# Mutating a nanobody against a viral putative excise

A lone cysteine, set in a helix among leucines, an isoleucine and several charged residues, marks the site studied here. The target is a putative excise from a viral metagenome, possibly one domain of a larger protein, and the binder is a nanobody. Every structure and outcome here comes from prediction, with no measurement of binding behind it.

Target sequence: MGTDRKNWKIIKASSERNLKLFQVAECIGMTAPTFNRSINGKRPFTIDEKRSLSKLFRIPQKKLFAADNENE

Starting nanobody: QVQLQESGGGLVQAGGSLRLSCAASGIIEEINPVAWYRQTPGKQRERIAIIVGSGSKKYVDSVKGRFTISRDDAKNTMYLQMNSLIPEDTAVYYCNLVAWVGGRIQPFWGRGTQVTVSS

Computed backbone of the complex, before any changes:
Amino acid sequence: MGTDRKNWKIIKASSERNLKLFQVAECIGMTAPTFNRSINGKRPFTIDEKRSLSKLFRIPQKKLFAADNENE
Amino acid sequence: QVQLQESGGGLVQAGGSLRLSCAASGIIEEINPVAWYRQTPGKQRERIAIIVGSGSKKYVDSVKGRFTISRDDAKNTMYLQMNSLIPEDTAVYYCNLVAWVGGRIQPFWGRGTQVTVSS
Repeated sequence: MGTDRKNWKIIKASSERNLKLFQVAECIGMTAPTFNRSINGKRPFTIDEKRSLSKLFRIPQKKLFAADNENE
Repeated sequence: QVQLQESGGGLVQAGGSLRLSCAASGIIEEINPVAWYRQTPGKQRERIAIIVGSGSKKYVDSVKGRFTISRDDAKNTMYLQMNSLIPEDTAVYYCNLVAWVGGRIQPFWGRGTQVTVSS
């Protein structure tokens, strides 16, 4: 596989909450460049970062980071 | 309506300690993250400490080892313990939190508290 998968669930959650992605990065203690790498599938989110995103969005971690065919 | 009030600032000699408090009032569903910022005249506000949603704490290098951020969720209050203070720590300190209020997430800021460290 040559192309990393973009994290559309995070982008959707951010948009629905009127948060720009750089604001989301700030809220979870990440730099904007590092956050963008993770959003674009070039760097996996750490466990710590996943927990912080789940709390920020009020979306269960299982739902937010489901790595399956259920993404729509 | 959410309001934040900082307290515990003041004048202290170099080498001393202060404990800042930030009490949140109003109807708050959930708070994540919580942070402390500081600002000197003519400079941009700088985040110096944060507790992210996971509970992890992060600090800028200039305060690491000297300052400790903490929170008490039962009281909706966060704290900044400031030890080994130096004149360069002189600033207005602001608390900041991001919270769910009425089904909407938004940031909130305190009015600030002055900390002055004399040599």

Residues are numbered sequentially along each chain, not by an antibody scheme. In the starting model, the nanobody's CDR1 reaches target C27, K55 and R58, its CDR2 meets I28, G29, D48 and S52, and its CDR3 lies against R17, L19, C27 and L56 through R58. All mutations are in the nanobody. Each mutant is built on and compared with the working design, the best one so far.

1. E30→Y + V52→L is predicted to diminish binding sharply. In the working design, E30 of CDR1 forms a salt bridge with target R58, and V52 of CDR2 rests against target I28. Tyrosine removes the charge and leucine needs more room. Either could be responsible, since the mutant has no reliable docked structure to inspect.

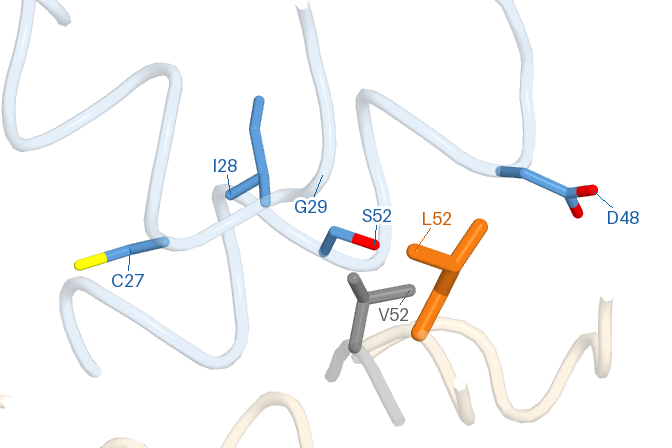
V52→L near target C27, I28 and S52, with the old side chain in gray, the new one in orange and target residues in blue. These views use one predicted model apiece and draw its polar contacts as dashes; the description keeps to bonds found in a majority of the models.

2. N32→L ranks lower and is dropped. This CDR1 side chain shifts from target K55 to L56, a seemingly good partner for leucine. However, nanobody W100 loses its packing against target R17 and F57, and nanobody S54 trades packing on D48 for a hydrogen bond to target S52. The new hydrophobic contact may not make up for the disturbance elsewhere.

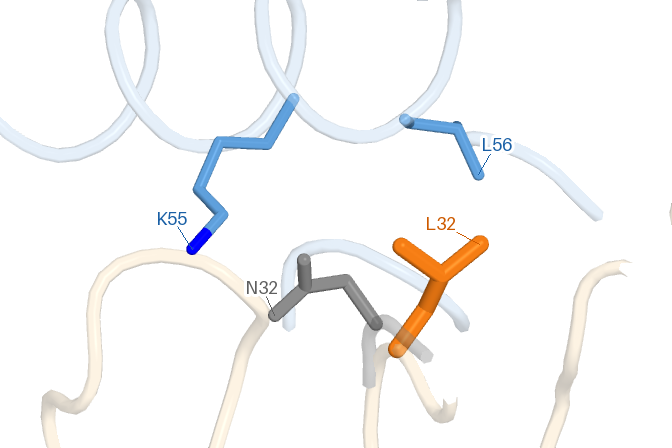
N32→L beside target K55 and L56.

3. S54→E greatly reduces predicted binding. The CDR2 serine sits against target D48 and hydrogen bonds to it, while its backbone bonds to target S52. The mutant cannot be placed with confidence. A longer side chain probably fits poorly here, and this one also brings a negative charge toward an aspartate.

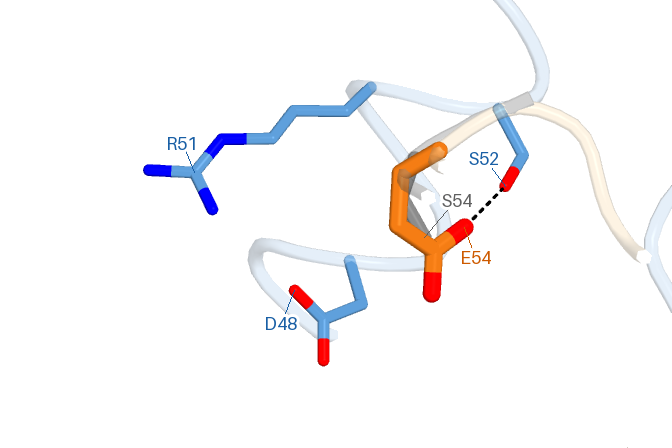
S54→E with target D48, R51 and S52.

4. P107→F is predicted to boost binding and becomes the working design. The CDR3 proline makes no lasting contact with the target, whereas phenylalanine reaches L19, Q23 and C27. Its ring likely covers a largely nonpolar patch that was going unused, and no existing contact is given up.

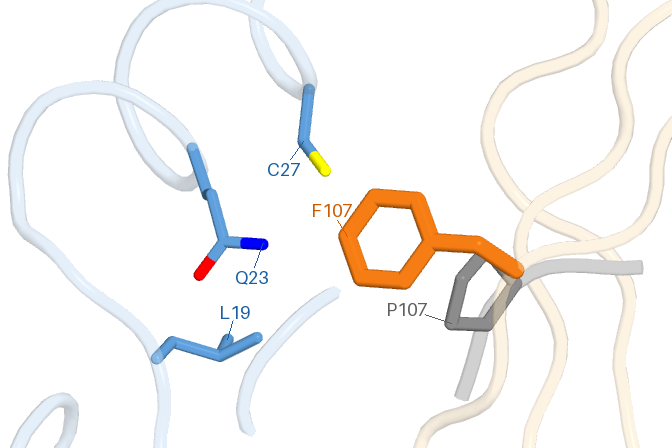
P107→F alongside target L19, Q23 and C27.

5. S56→T leaves predicted binding essentially unchanged, so serine stays. Both side chains offer a hydroxyl from CDR2 to target D48. The hydrogen bond survives, and the extra methyl group appears to make little difference.

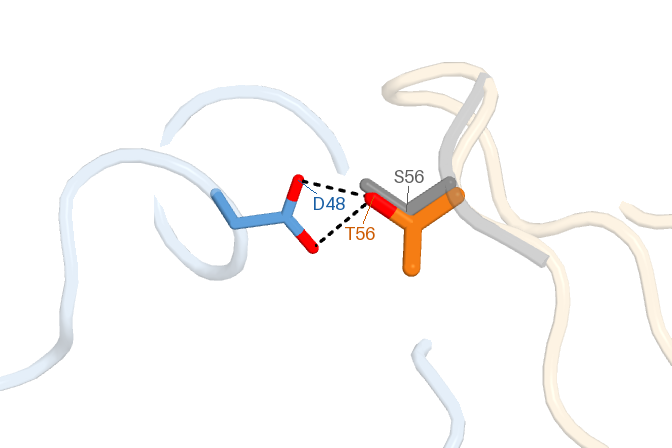
S56→T next to target D48.

6. S56→G is disfavored by the calculation and set aside. Glycine has no hydroxyl, and the position loses its hold on target D48. Together with the threonine result, this suggests that the hydrogen bond is useful in this design, although glycine may also loosen the loop.

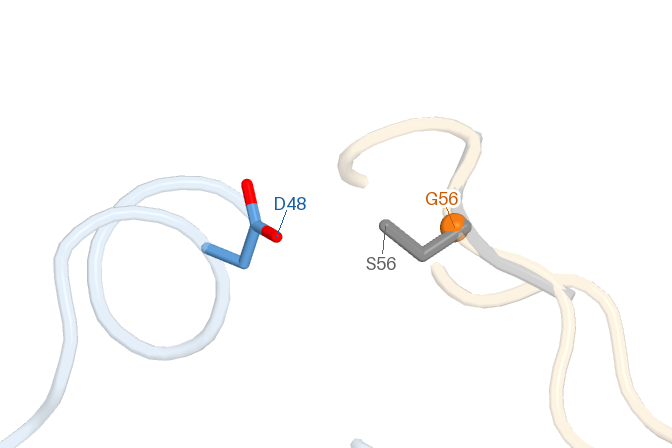
S56→G next to target D48.

7. P33→T + S56→Y + V98→P + I105→L ranks far lower. Nanobody T33 and P98 still touch target C27, and T33 adds a hydrogen bond to its backbone. But Y56 only grazes target D48, and L105 in CDR3 keeps target L56 while losing R17 and L19. Nanobody S54 also loses its packing on D48. The losses seem to outweigh the gains, though no single mutation can be blamed.

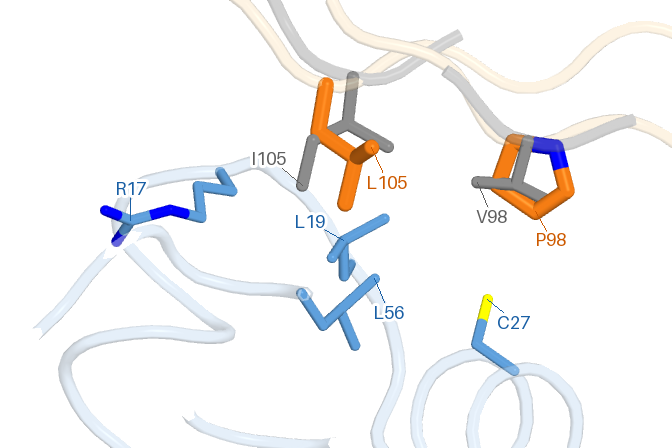
I105→L and V98→P among target R17, L19, C27 and L56.

8. S56→T + Q106→E ranks about level with the working design, and neither mutation is kept. Threonine again preserves the bond to target D48. Position 106 in CDR3 has no persistent target contact as glutamine or glutamate, which may explain why the added charge goes unnoticed.

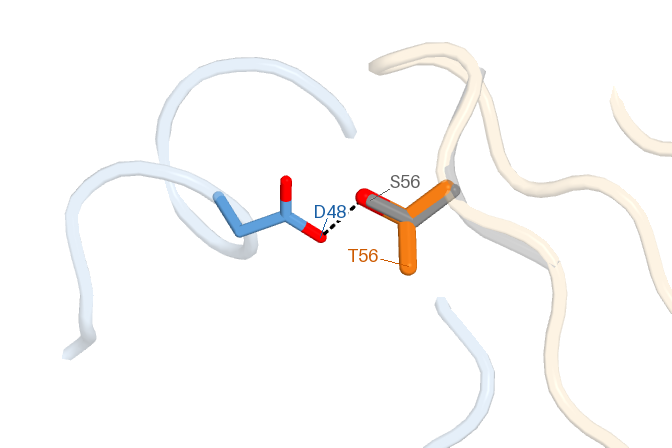
S56→T with target D48.

9. W100→F is predicted to diminish binding severely. The CDR3 tryptophan lies against target R17, F57 and R58 and donates a hydrogen bond to the backbone of L56. Phenylalanine retains only the R58 contact, and nanobody I105 loses R17 as well. An aromatic ring alone seems insufficient, perhaps because this one is smaller and has no hydrogen bond donor.

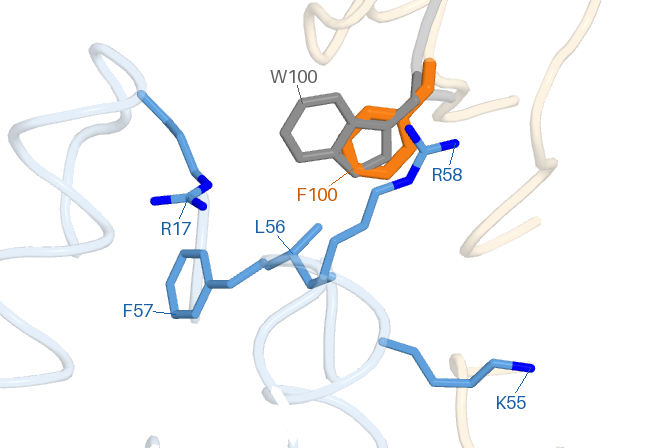
W100→F among target R17, L56, F57 and R58.

10. E30→S + S54→L + S56→D + F107→R is strongly disfavored, and no dependable complex emerges. The mutations remove a salt bridge to target R58, put bulk and a like charge beside target D48, and replace the ring on target L19 and C27 with a charged group. Each is a plausible liability, but their effects cannot be separated.

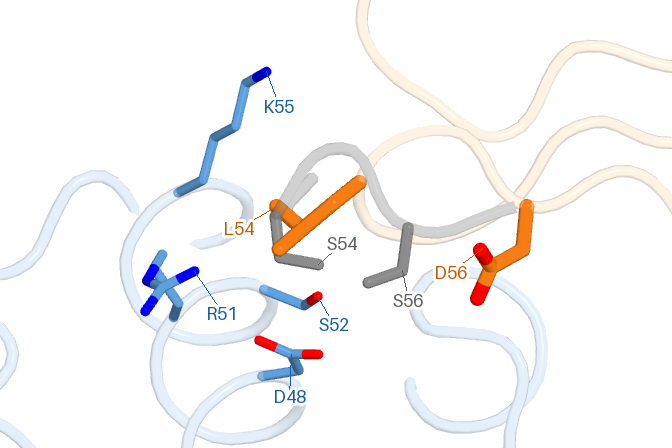
S54→L and S56→D near target D48, R51 and S52.

11. With E29→K + G53→K + S56→I + F107→T, predicted binding is greatly reduced. Nanobody E29 pairs with target R58 and G53 lies close to target K55, so both new lysines would face positive charges. Isoleucine cannot hydrogen bond to target D48, and threonine is probably too short to replace F107. These remain inferences, because the mutant's placement is uncertain.

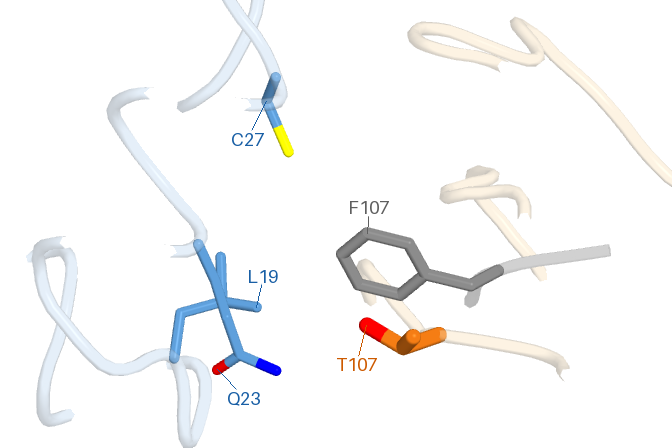
F107→T by target L19, Q23 and C27.

12. G53→D + S54→R ranks much lower and yields no trustworthy pose. On paper the charges suit the target, with aspartate near its K55 and arginine near its D48. Yet both replace very small residues where CDR2 runs close to a helix. Crowding, or repulsion from target R51, could outweigh any charge pairing.

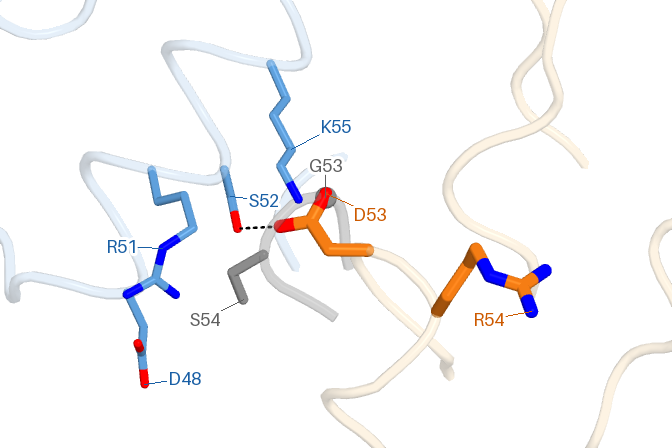
G53→D and S54→R facing target D48, R51, S52 and K55.

13. V52→M + S56→Q + W100→D + I105→F is predicted to diminish binding drastically, leaving no credible binding mode. Losing the tryptophan's packing and its bond to the target L56 backbone is a likely cause, given mutant 9. The larger side chains facing target I28, D48 and L19 may contribute too.

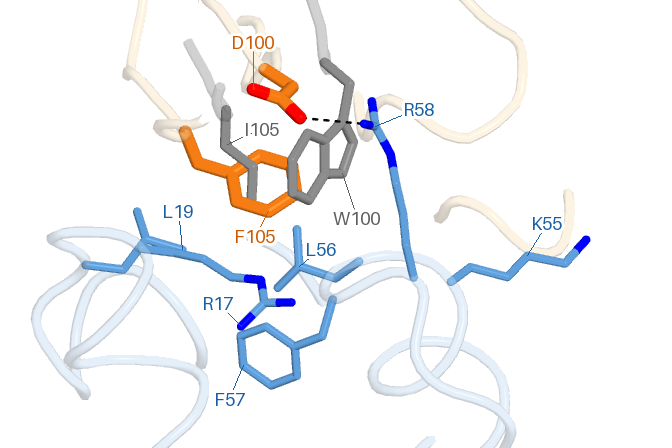
I105→F and W100→D among target R17, L19, L56 and R58.

14. P33→V + V52→T + S54→G + K57→I improves predicted binding, and all four mutations enter the working design. Nanobody V33 keeps the contact with target C27. T52, similar in shape to valine, stays against target I28 and adds a hydrogen bond to target S52. G54 gives up target D48 and R51 but keeps its backbone bond to S52, while position 57 remains out of contact.

Elsewhere, nanobody N32 gains a bond to the target K55 backbone and packs against L56, while packing is lost between nanobody E29 and target R58 and between CDR3 and target R17. The new hydrogen bonds may explain the gain, but the credit belongs to the set.

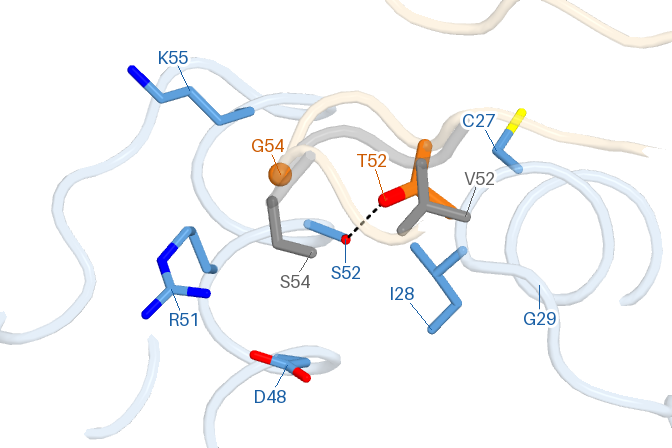
V52→T and S54→G with target I28, D48, R51 and S52.

15. S56→T + W100→Y ranks higher and is carried forward. In the working design, W100 now only packs against target F57 and R58. Tyrosine keeps R58, exchanges F57 for L56 and restores the hydrogen bond to the L56 backbone, something phenylalanine cannot supply. Nanobody T56 only brushes target D48 and S52, and G54 loses its backbone bond. Tyrosine is the likelier source of the gain because S56→T was neutral earlier, though in a different background.

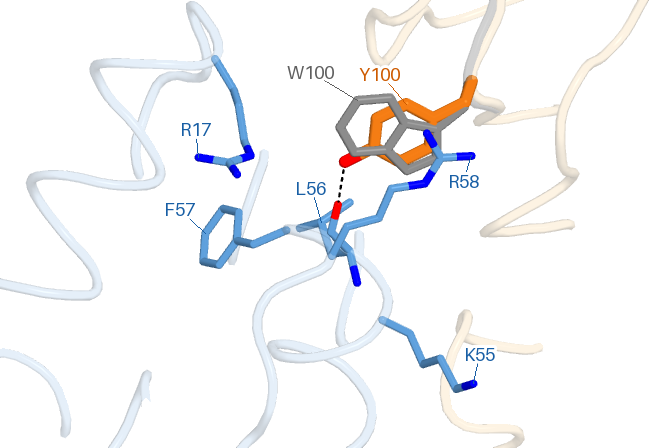
W100→Y among target L56, F57 and R58.

16. E29→Y + G54→Y is heavily disfavored by the calculation. Position 29 goes from a marginal contact with target R58 to nothing steady. Nanobody Y54 hydrogen bonds to target R51 and packs against R51 and S52, and nanobody I50 picks up target G29. These added contacts do not explain the drop. Strain from a large residue at 54, or loss of negative charge near R58, is possible.

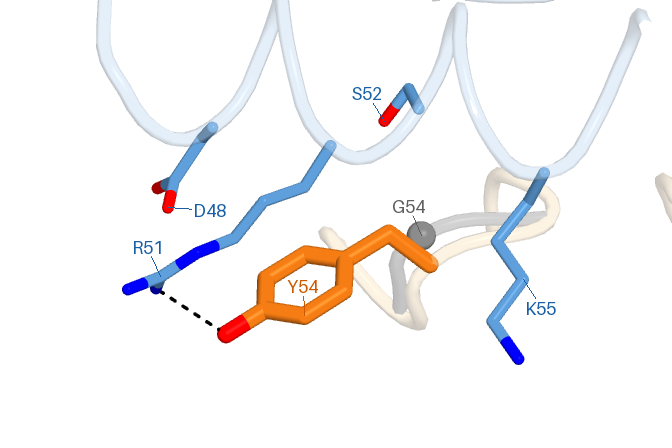
G54→Y against target R51 and S52.

17. Y100→D + F107→H reduces predicted binding steeply, and the complex is no longer modelled with confidence. Aspartate might seem a match for target R58, but it lacks the ring and donor with which tyrosine engages target L56. Histidine is also a more polar cover for target L19 and C27. Both CDR3 anchors are probably weakened.

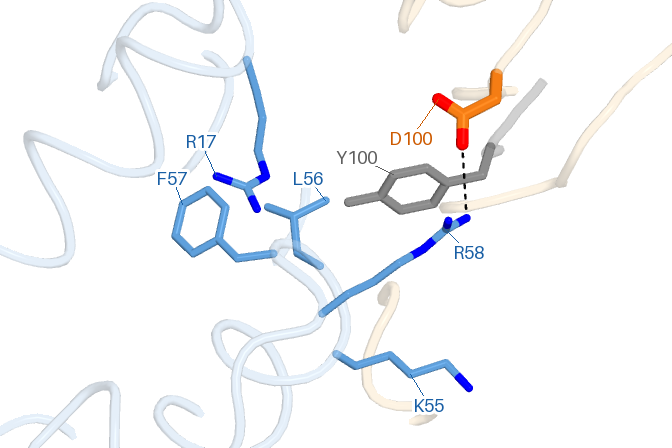
Y100→D near target L56 and R58.

18. T52→S + F107→L ranks far lower. The nanobody's new serine keeps both the packing on target I28 and the hydrogen bond to target S52. Leucine at 107 makes only glancing contact with target L19 and Q23 and misses C27. This points to the lost ring as the main cost, although the serine is not tested alone.

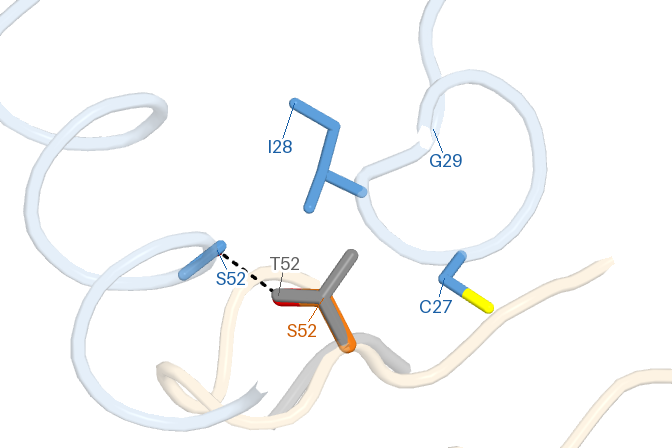
T52→S beside target I28 and S52.

The best design overall is mutant 15, which carries P33→V + V52→T + S54→G + S56→T + K57→I + W100→Y + P107→F. It ranks far above the starting nanobody, and its interface is predicted with confidence.

Final nanobody: QVQLQESGGGLVQAGGSLRLSCAASGIIEEINVVAWYRQTPGKQRERIAIITGGGTIKYVDSVKGRFTISRDDAKNTMYLQMNSLIPEDTAVYYCNLVAYVGGRIQFFWGRGTQVTVSS

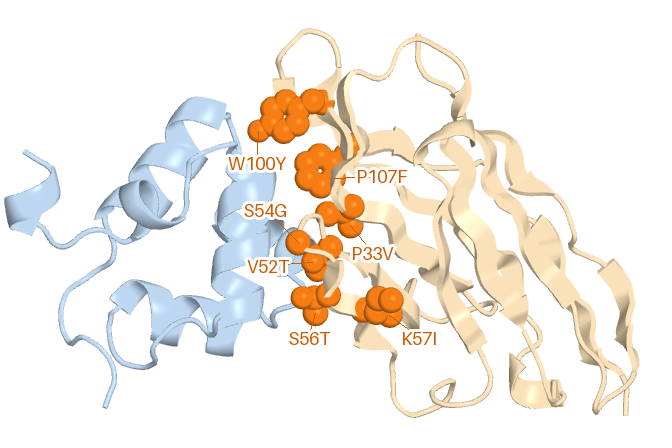
The final complex, with the target in pale blue, the nanobody in pale orange and side chains that differ from the start as orange spheres.

For this target, the predictions favor nonpolar cover around its L19, C27 and L56. Phenylalanine at nanobody position 107 is the clearest single gain, with V33, V98 and I105 completing that surface. Position 100 does best with an aromatic residue that can also donate a hydrogen bond to the target L56 backbone, as tyrosine and tryptophan can.

In CDR2 the predictions favor small residues: threonine at 52 to meet target I28 and S52, glycine at 53, glycine or serine at 54, and serine or threonine at 56. Around the edge, the best model keeps nanobody E30 paired with target R58, and nanobody N32, R47 and K58 bonded to the target backbone at K55, E26 and G29, respectively. The calculations argue against bulky or charged residues at 53 and 54, leucine at 32, and loss of the donor at 100 or the phenyl ring at 107, though several of these warnings rest on combined mutations.